A Minibinder on an InsO Family Transposase, One Mutation at a Time

The surface this binder covered was a patch of loops, strands and helices on a bacterial InsO family transposase. It carried several arginines, an aspartate, a few threonines and some hydrophobic side chains. The binder was a 64-residue miniprotein with three helices.

Target sequence: MKVKRRKRISLLRGRPAPATGPNQHWSMDFVHDQMLDGRAFRVLTVIDQWSRESVSLEANFRLTGRCVGKALDEAAQQRGWPKAITVDNGTEFTSKALDEWAWRRGVKLDYTRPGKPTDNGLIESFNGRLRDEFLNVNEFTTMQDAREKLKAWQHDYNHHRPHSSLGHLTPSEFVKKRSENEAGSRPTPV

Starting binder: SILKKIVKKMTTEEVKQSYKENKEFIKFYKKEEEEEGIDNEEFFQELNQSELVYSLAKEELAKR

Co-folded model of the target and the binder:
Amino acid sequence: MKVKRRKRISLLRGRPAPATGPNQHWSMDFVHDQMLDGRAFRVLTVIDQWSRESVSLEANFRLTGRCVGKALDEAAQQRGWPKAITVDNGTEFTSKALDEWAWRRGVKLDYTRPGKPTDNGLIESFNGRLRDEFLNVNEFTTMQDAREKLKAWQHDYNHHRPHSSLGHLTPSEFVKKRSENEAGSRPTPV
Amino acid sequence: SILKKIVKKMTTEEVKQSYKENKEFIKFYKKEEEEEGIDNEEFFQELNQSELVYSLAKEELAKR
Repeated sequence: MKVKRRKRISLLRGRPAPATGPNQHWSMDFVHDQMLDGRAFRVLTVIDQWSRESVSLEANFRLTGRCVGKALDEAAQQRGWPKAITVDNGTEFTSKALDEWAWRRGVKLDYTRPGKPTDNGLIESFNGRLRDEFLNVNEFTTMQDAREKLKAWQHDYNHHRPHSSLGHLTPSEFVKKRSENEAGSRPTPV
Repeated sequence: SILKKIVKKMTTEEVKQSYKENKEFIKFYKKEEEEEGIDNEEFFQELNQSELVYSLAKEELAKR
């Protein structure tokens, strides 16, 4: 039974089983930065726990729970909704709008433990790489500039960055190899 | 003063885009405050910064 409960009750549930394929379990977090003019902005980071793929990477001045739900729907439109999303237990992700979105989509929000370094190490590694390779080496004059550069970095990350944990494949290569092994059939492009 | 120098270094297209983006955020803030009653110090500081950038971008476009 999926019931809207206090955050404490959801933390007493067991962890979901590890992902065995793409689009089963995602991790998400926010990263904060500033425009050249000092305006703060946020980046929603969402990765697939199995493939390490960046499934959503969205910059905005402010990302409400409704905005996050919309971004997750867009990521899921061609992929499907995951069974669970591991989220940081910060106030940014404890909105009624996001809880209602998760209920409607049948998605479990698996919050990290309070007061501990995050149990969400995969997203921490991704966010560190994003900060070192992208945020710290660019200046952003407008939100449009930030979004354009971010989208290019995301594409490069998914298609051109091998991971030792994936046998030195990129996330896209890892997903493609799984599809080729399973059936030999080609999905119809949509 | 430092912010004004930053705006002056932007291209005219960047100034126009910054003007639009900050105008849209100010409208967003006012709507959220009215409907949700959101009023915290960090959000208010973000509004103040956006209003300042909006004013400086508007002034700069008028000069160009």

Every structure and binding outcome here was computed, and nothing was measured. Each mutant was compared with the parent sequence, meaning the best design up to that point.

The first mutation, Gln49Glu in the binder's third helix, sharply lowered predicted binding. Gln49 had hydrogen-bonded to the backbone of target Asp37 and rested against Gly38 and Arg39. The mutant could not be placed reliably on the target. Glutamate has nearly the same shape but lacks the amide's hydrogen-bond donor, and its charge may have been unwelcome near Asp37.

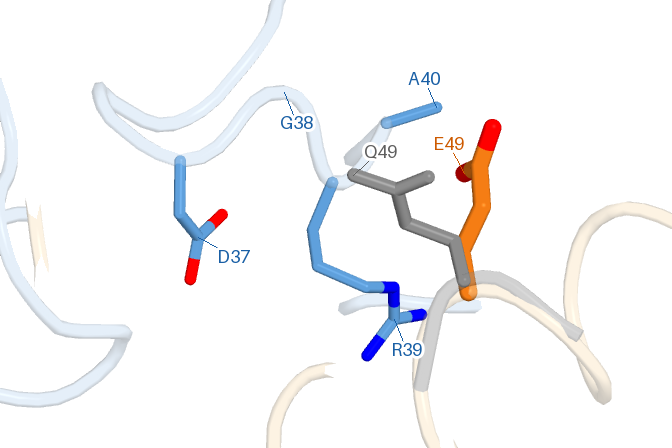
Gln49Glu laid onto the parent's pose near target Asp37 and Arg39, with the old side chain gray, the new one orange and target residues blue. Dashes in these pictures mark polar contacts in a single prediction; the description keeps to bonds found in a majority of the models.

The predicted change in binding for Asn22Gln was a large decrease. Asn22, in the second helix, had only grazed target Arg39, yet lengthening it by one carbon left no trustworthy pose. So light a contact did not explain the loss.

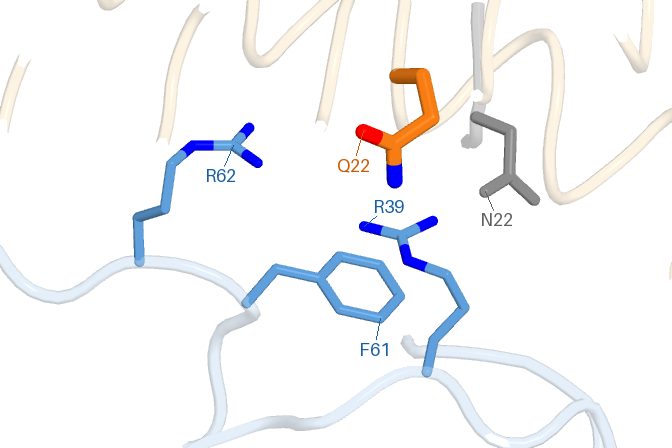
Asn22Gln with target Arg39, Phe61 and Arg62.

The Val53Lys mutant was expected to bind more weakly than the parent sequence. Val53, in the third helix, had packed against target Asp37, and the mutant's placement was uncertain. Lysine might have paired with that aspartate, but it may also have brought a long, positive side chain too near Arg39.

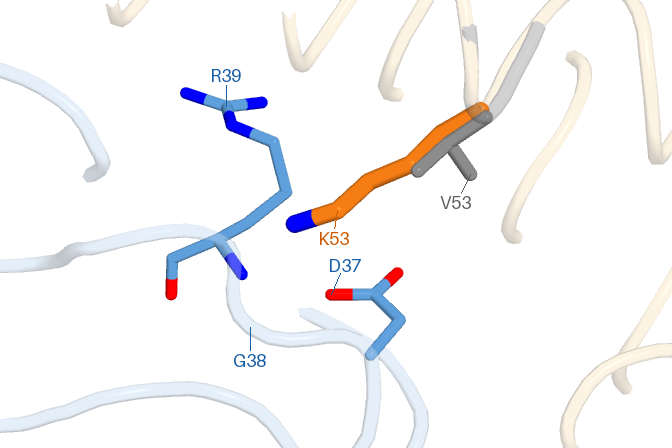
Val53Lys laid onto the parent's pose beside target Asp37, Gly38 and Arg39.

The computed consequence of Glu14Leu was greatly weakened binding. Glu14, in the second helix, had leaned on target Thr141 and hydrogen-bonded to it. Leucine's side chain cannot make that bond, which may be why no dependable complex emerged.

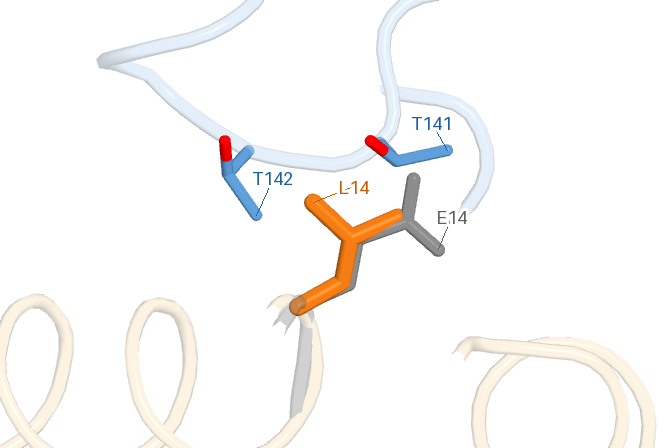
Glu14Leu laid onto the parent's pose near target Thr141 and Thr142.

With Glu21Leu present, the binder's hold was predicted to loosen greatly. Glu21, also in the second helix, had nestled against target Phe61, Thr142 and Met143 while hydrogen-bonding to the backbone of Met143 and Gln144. The mutant found no convincing pose. Leucine could offer packing but nothing for the backbone NH groups that are typically exposed where a helix begins.

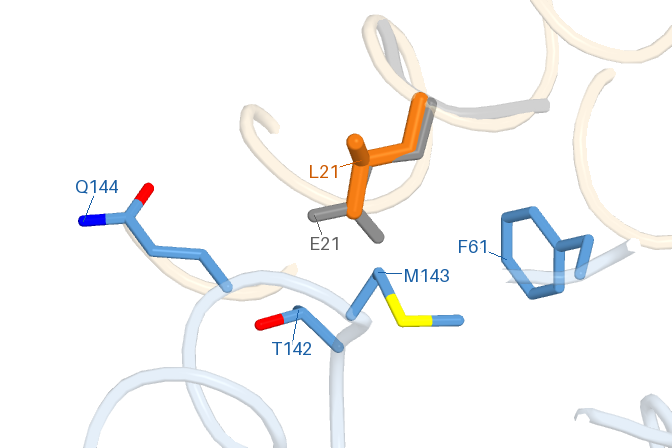
Glu21Leu laid onto the parent's pose among target Phe61, Thr142, Met143 and Gln144.

Introduced at the same position, Glu21Asp gave a severely compromised predicted affinity, and its pose was also unresolved. Aspartate kept the charge but was one carbon shorter. Taken with the leucine mutant, this suggested that the site needed both a hydrogen-bond acceptor and the length to reach the target's backbone.

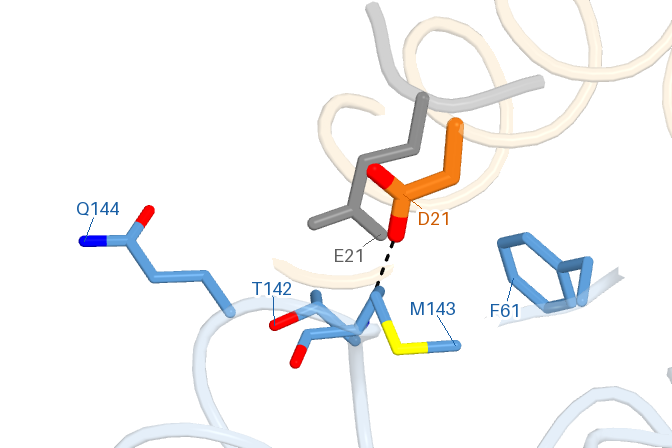
Glu21Asp with target Phe61, Thr142, Met143 and Gln144.

Glu46Ala lowered modelled binding by a wide margin. From the third helix, Glu46 had formed salt bridges with target Arg42 and Arg62. Alanine removed the carboxylate that probably tied those arginines to the binder, and no reliable arrangement remained.

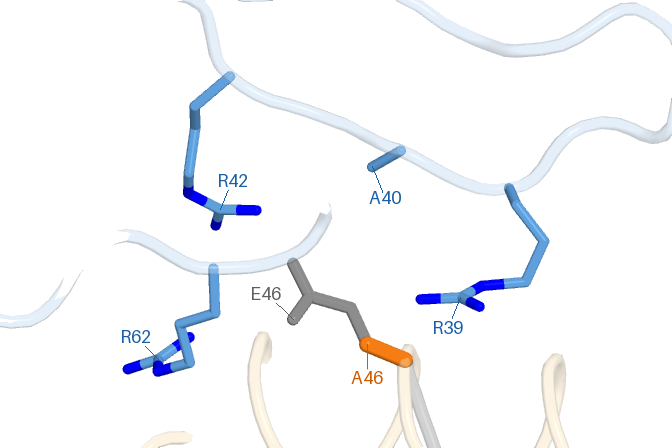
Glu46Ala laid onto the parent's pose near target Arg39, Arg42 and Arg62.

For Leu3Met, the predicted change in binding was an increase. Leu3, in the first helix, had touched target Asp37, while methionine reached Gly38 as well, perhaps because its unbranched chain could follow the loop more closely. Elsewhere, binder Asn22 settled against Phe61, Phe25 moved from Arg39 to Arg62, and Glu42 gained a salt bridge to Arg62, so the benefit may have been spread across the interface. This mutant became the parent sequence.

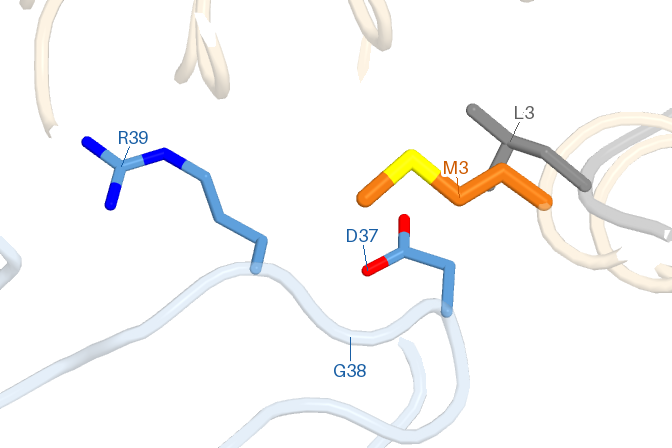
Leu3Met beside target Asp37, Gly38 and Arg39.

The Glu46Gln mutant was expected to bind far more weakly than this new parent. Glutamine kept the size of glutamate and could still hydrogen-bond, but it could not form the salt bridges to target Arg42 and Arg62. No credible pose resulted, which pointed to the charge itself as the important feature.

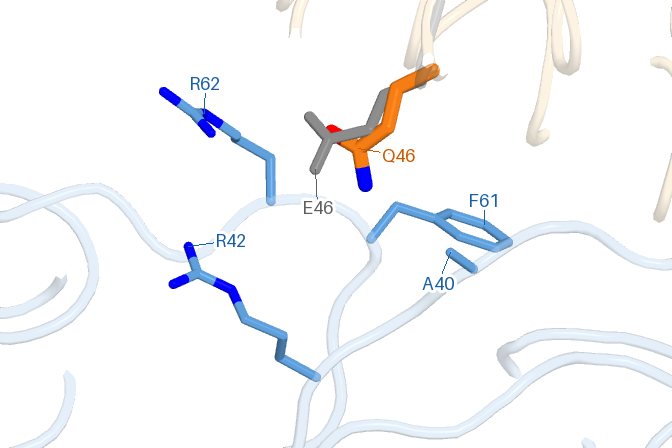
Glu46Gln with target Arg42, Phe61 and Arg62.

The consequence of Gln49Glu, now alongside Met3, was much weaker predicted binding. In this parent, Gln49 lay against target Arg39 and hydrogen-bonded both to it and to the backbone of Ala40. An acid beside an arginine looked reasonable, but the mutant could not be positioned with any certainty. The amide's ability to donate a hydrogen bond may again have mattered.

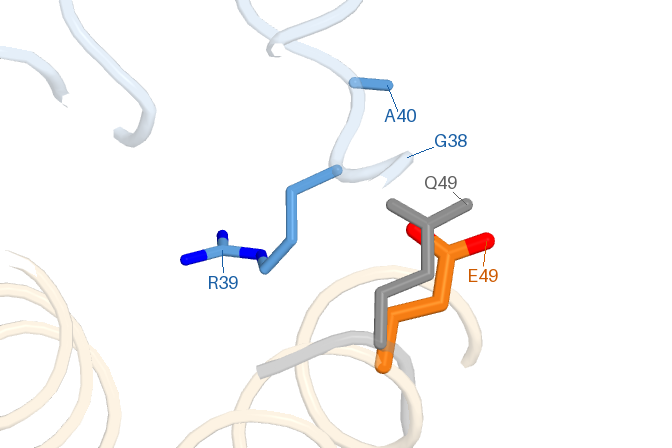
Gln49Glu with target Gly38, Arg39 and Ala40.

With Ile6Val in the first helix, the binder's hold was predicted to tighten. Valine, one carbon smaller, sat against target Leu36 and Asp37 just as isoleucine had, while binder Met3 lost its touch on Gly38. The contacts gave no clear reason for the gain. Ile6Val joined Leu3Met in the parent sequence.

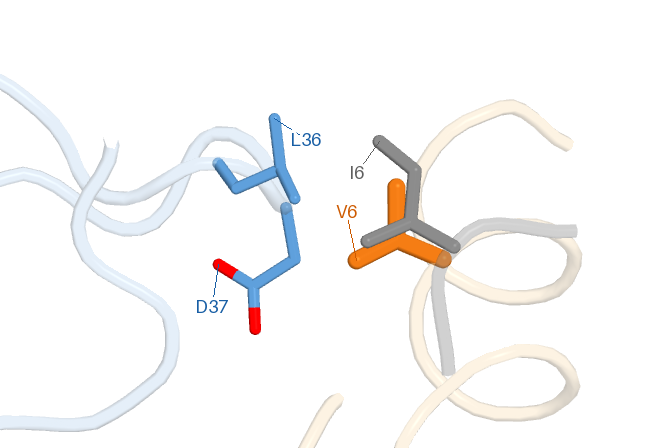
Ile6Val beside target Leu36 and Asp37.

Introduced into the second helix, Glu32Met badly compromised the computed affinity. In the parent, Glu32 had a salt bridge to target Arg66. Methionine offered length without charge, and the loss of that pairing may explain why the binder had no well-defined position.

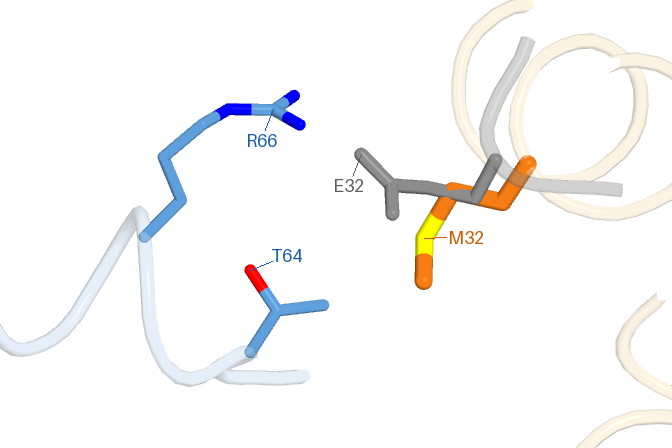
Glu32Met laid onto the parent's pose near target Thr64 and Arg66.

Gln49Glu, made in the parent carrying Met3 and Val6, lowered predicted binding steeply. Gln49 had still been resting on target Arg39 and hydrogen-bonding to it and to the Ala40 backbone, and the mutant once more lacked a believable pose. The same result in three backgrounds suggested a real preference for the neutral amide over the acid.

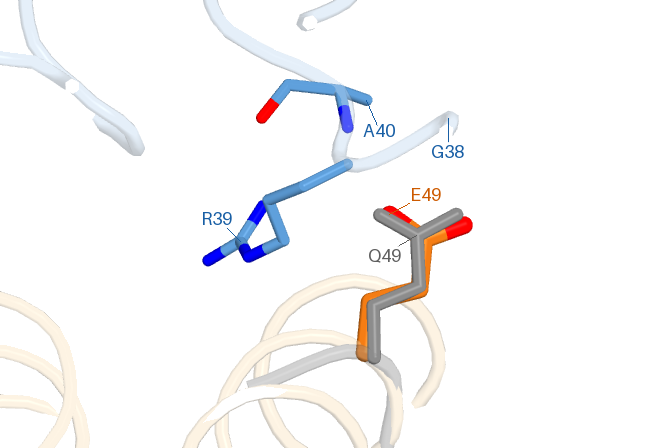
Gln49Glu laid onto the parent's pose beside target Gly38, Arg39 and Ala40.

The modelled change in binding for Asn40Asp was an increase. Asn40, in the loop between the second and third helices, had only brushed target Arg62, whereas aspartate formed a salt bridge with it. Binder Glu36 also gained one with Arg66. Adding charge without adding bulk probably suited this arginine-rich side of the patch, and the mutation was carried forward.

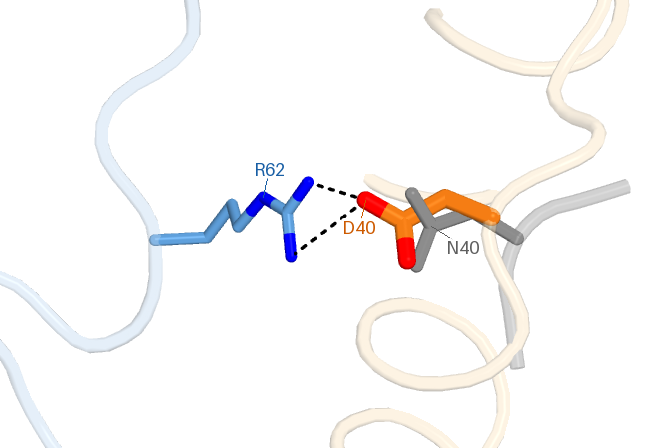
Asn40Asp with target Arg62.

The Lys31Arg mutant was expected to bind more strongly than the parent sequence. Lys31, in the second helix, had made no lasting contact, and arginine ended up near target Arg66, a like-charged neighbor that hardly explained the gain. Changes elsewhere may have been responsible. Binder Met3 met Arg39, Asn22 traded packing on Phe61 for a hydrogen bond to Arg39, and Phe25 left Arg62 and picked up Met143, although Glu14 stopped packing against Thr141. This mutant became the parent.

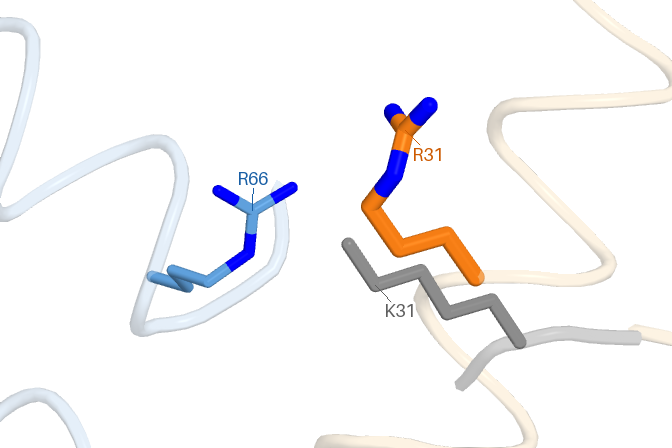
Lys31Arg with target Arg66.

The predicted consequence of Glu46Ser was greatly weakened binding. The salt bridges to target Arg42 and Arg62 disappeared, along with the packing on Arg62, leaving a backbone-mediated hydrogen bond to Arg39. Binder Tyr29 gained contact with Arg62 and Ser50 bonded to Arg39, while Ile38 came away from Thr64 and Val53 from Arg39. As with alanine and glutamine, the missing negative charge was the likely cause.

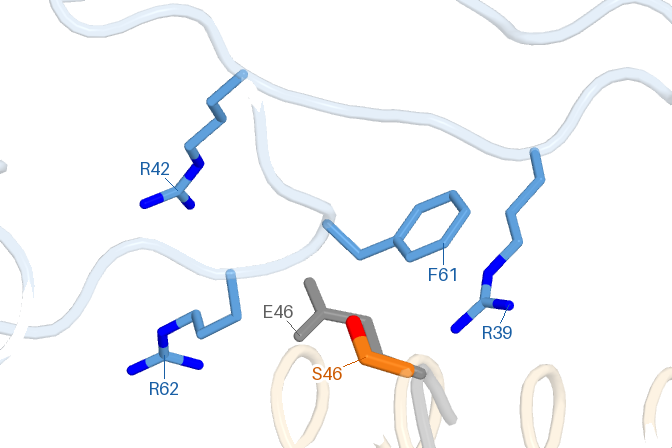
Glu46Ser with target Arg39, Arg42, Phe61 and Arg62.

With Glu32Arg present, the binder's hold was expected to loosen drastically. Glu32 had by now been packing against and hydrogen-bonding to target Thr64 as well as pairing with Arg66. The mutant adopted a different pose, in which Arg32 had no consistent partner. Like methionine, arginine removed the acid facing Arg66, and it probably added repulsion too.

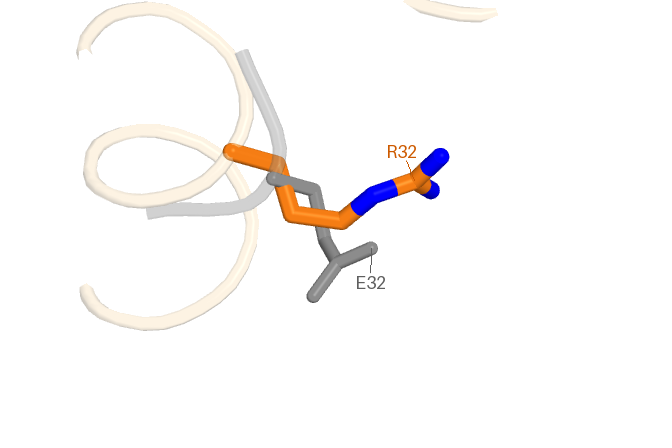
Glu32Arg with the old binder laid onto the new pose, where no target residue is close enough to be drawn.

Introduced into the third helix, Glu42Val compromised the predicted affinity. Binder Glu42 had formed a salt bridge with target Arg42, whereas valine only skimmed Arg42 and Arg62. The shifts in binder Glu14, Met3, Asn22 and Phe25 that had accompanied Lys31Arg also reversed. Losing the salt bridge probably contributed, though the drop was smaller than for any mutation of Glu46.

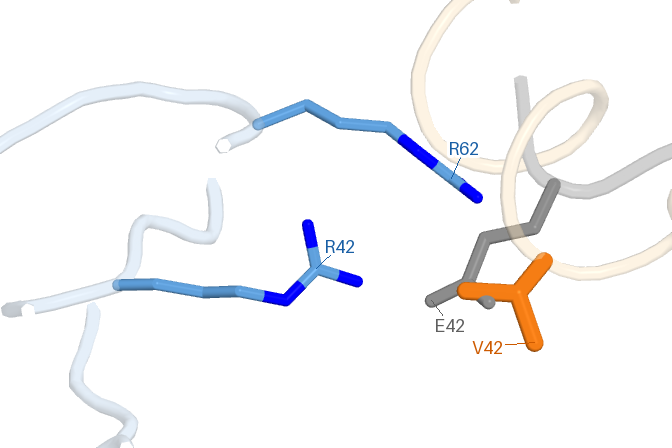
Glu42Val with target Arg42 and Arg62.

The best design overall combined Leu3Met, Ile6Val, Asn40Asp and Lys31Arg. It was predicted to bind far better than the starting binder, and its interface was modelled with confidence.

Final binder: SIMKKVVKKMTTEEVKQSYKENKEFIKFYKREEEEEGIDDEEFFQELNQSELVYSLAKEELAKR

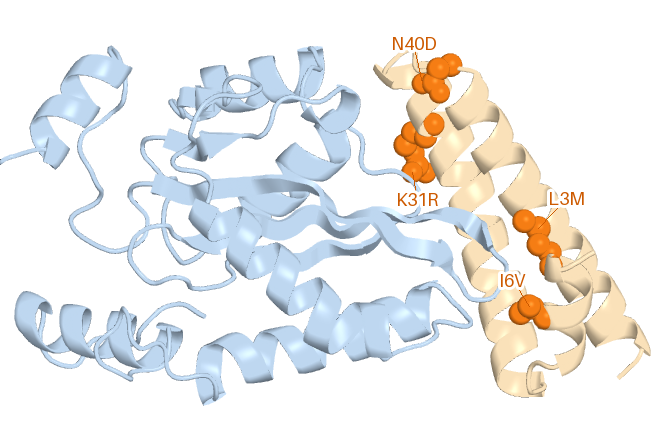
The whole final complex, with the target pale blue, the binder pale orange and the side chains that differ from the start as orange spheres.

On this target, the predictions favored acidic binder residues facing Arg42, Arg62 and Arg66. Glu46 and Glu32 tolerated none of the replacements tried, Glu42 contributed more modestly, and Asp40 added a useful pairing with Arg62. Along the target's stretch from Thr141 to Gln144, they favored hydrogen-bond acceptors: Glu14 for Thr141, and Glu21, at its full length, for the backbone of Met143 and Gln144.

Around target Leu36, Asp37 and Arg39, the preference was for uncharged side chains, with methionine at binder position 3, valine at 6 and 53, glutamine at 49 and asparagine at 22. Arginine was favored over lysine at 31, for unclear reasons. The changes the predictions argued against were removing or reversing the interface acids, shortening Glu21, lengthening Asn22, and putting glutamate at 49 or lysine at 53. A nearby target arginine was not enough by itself to make an acid the better choice.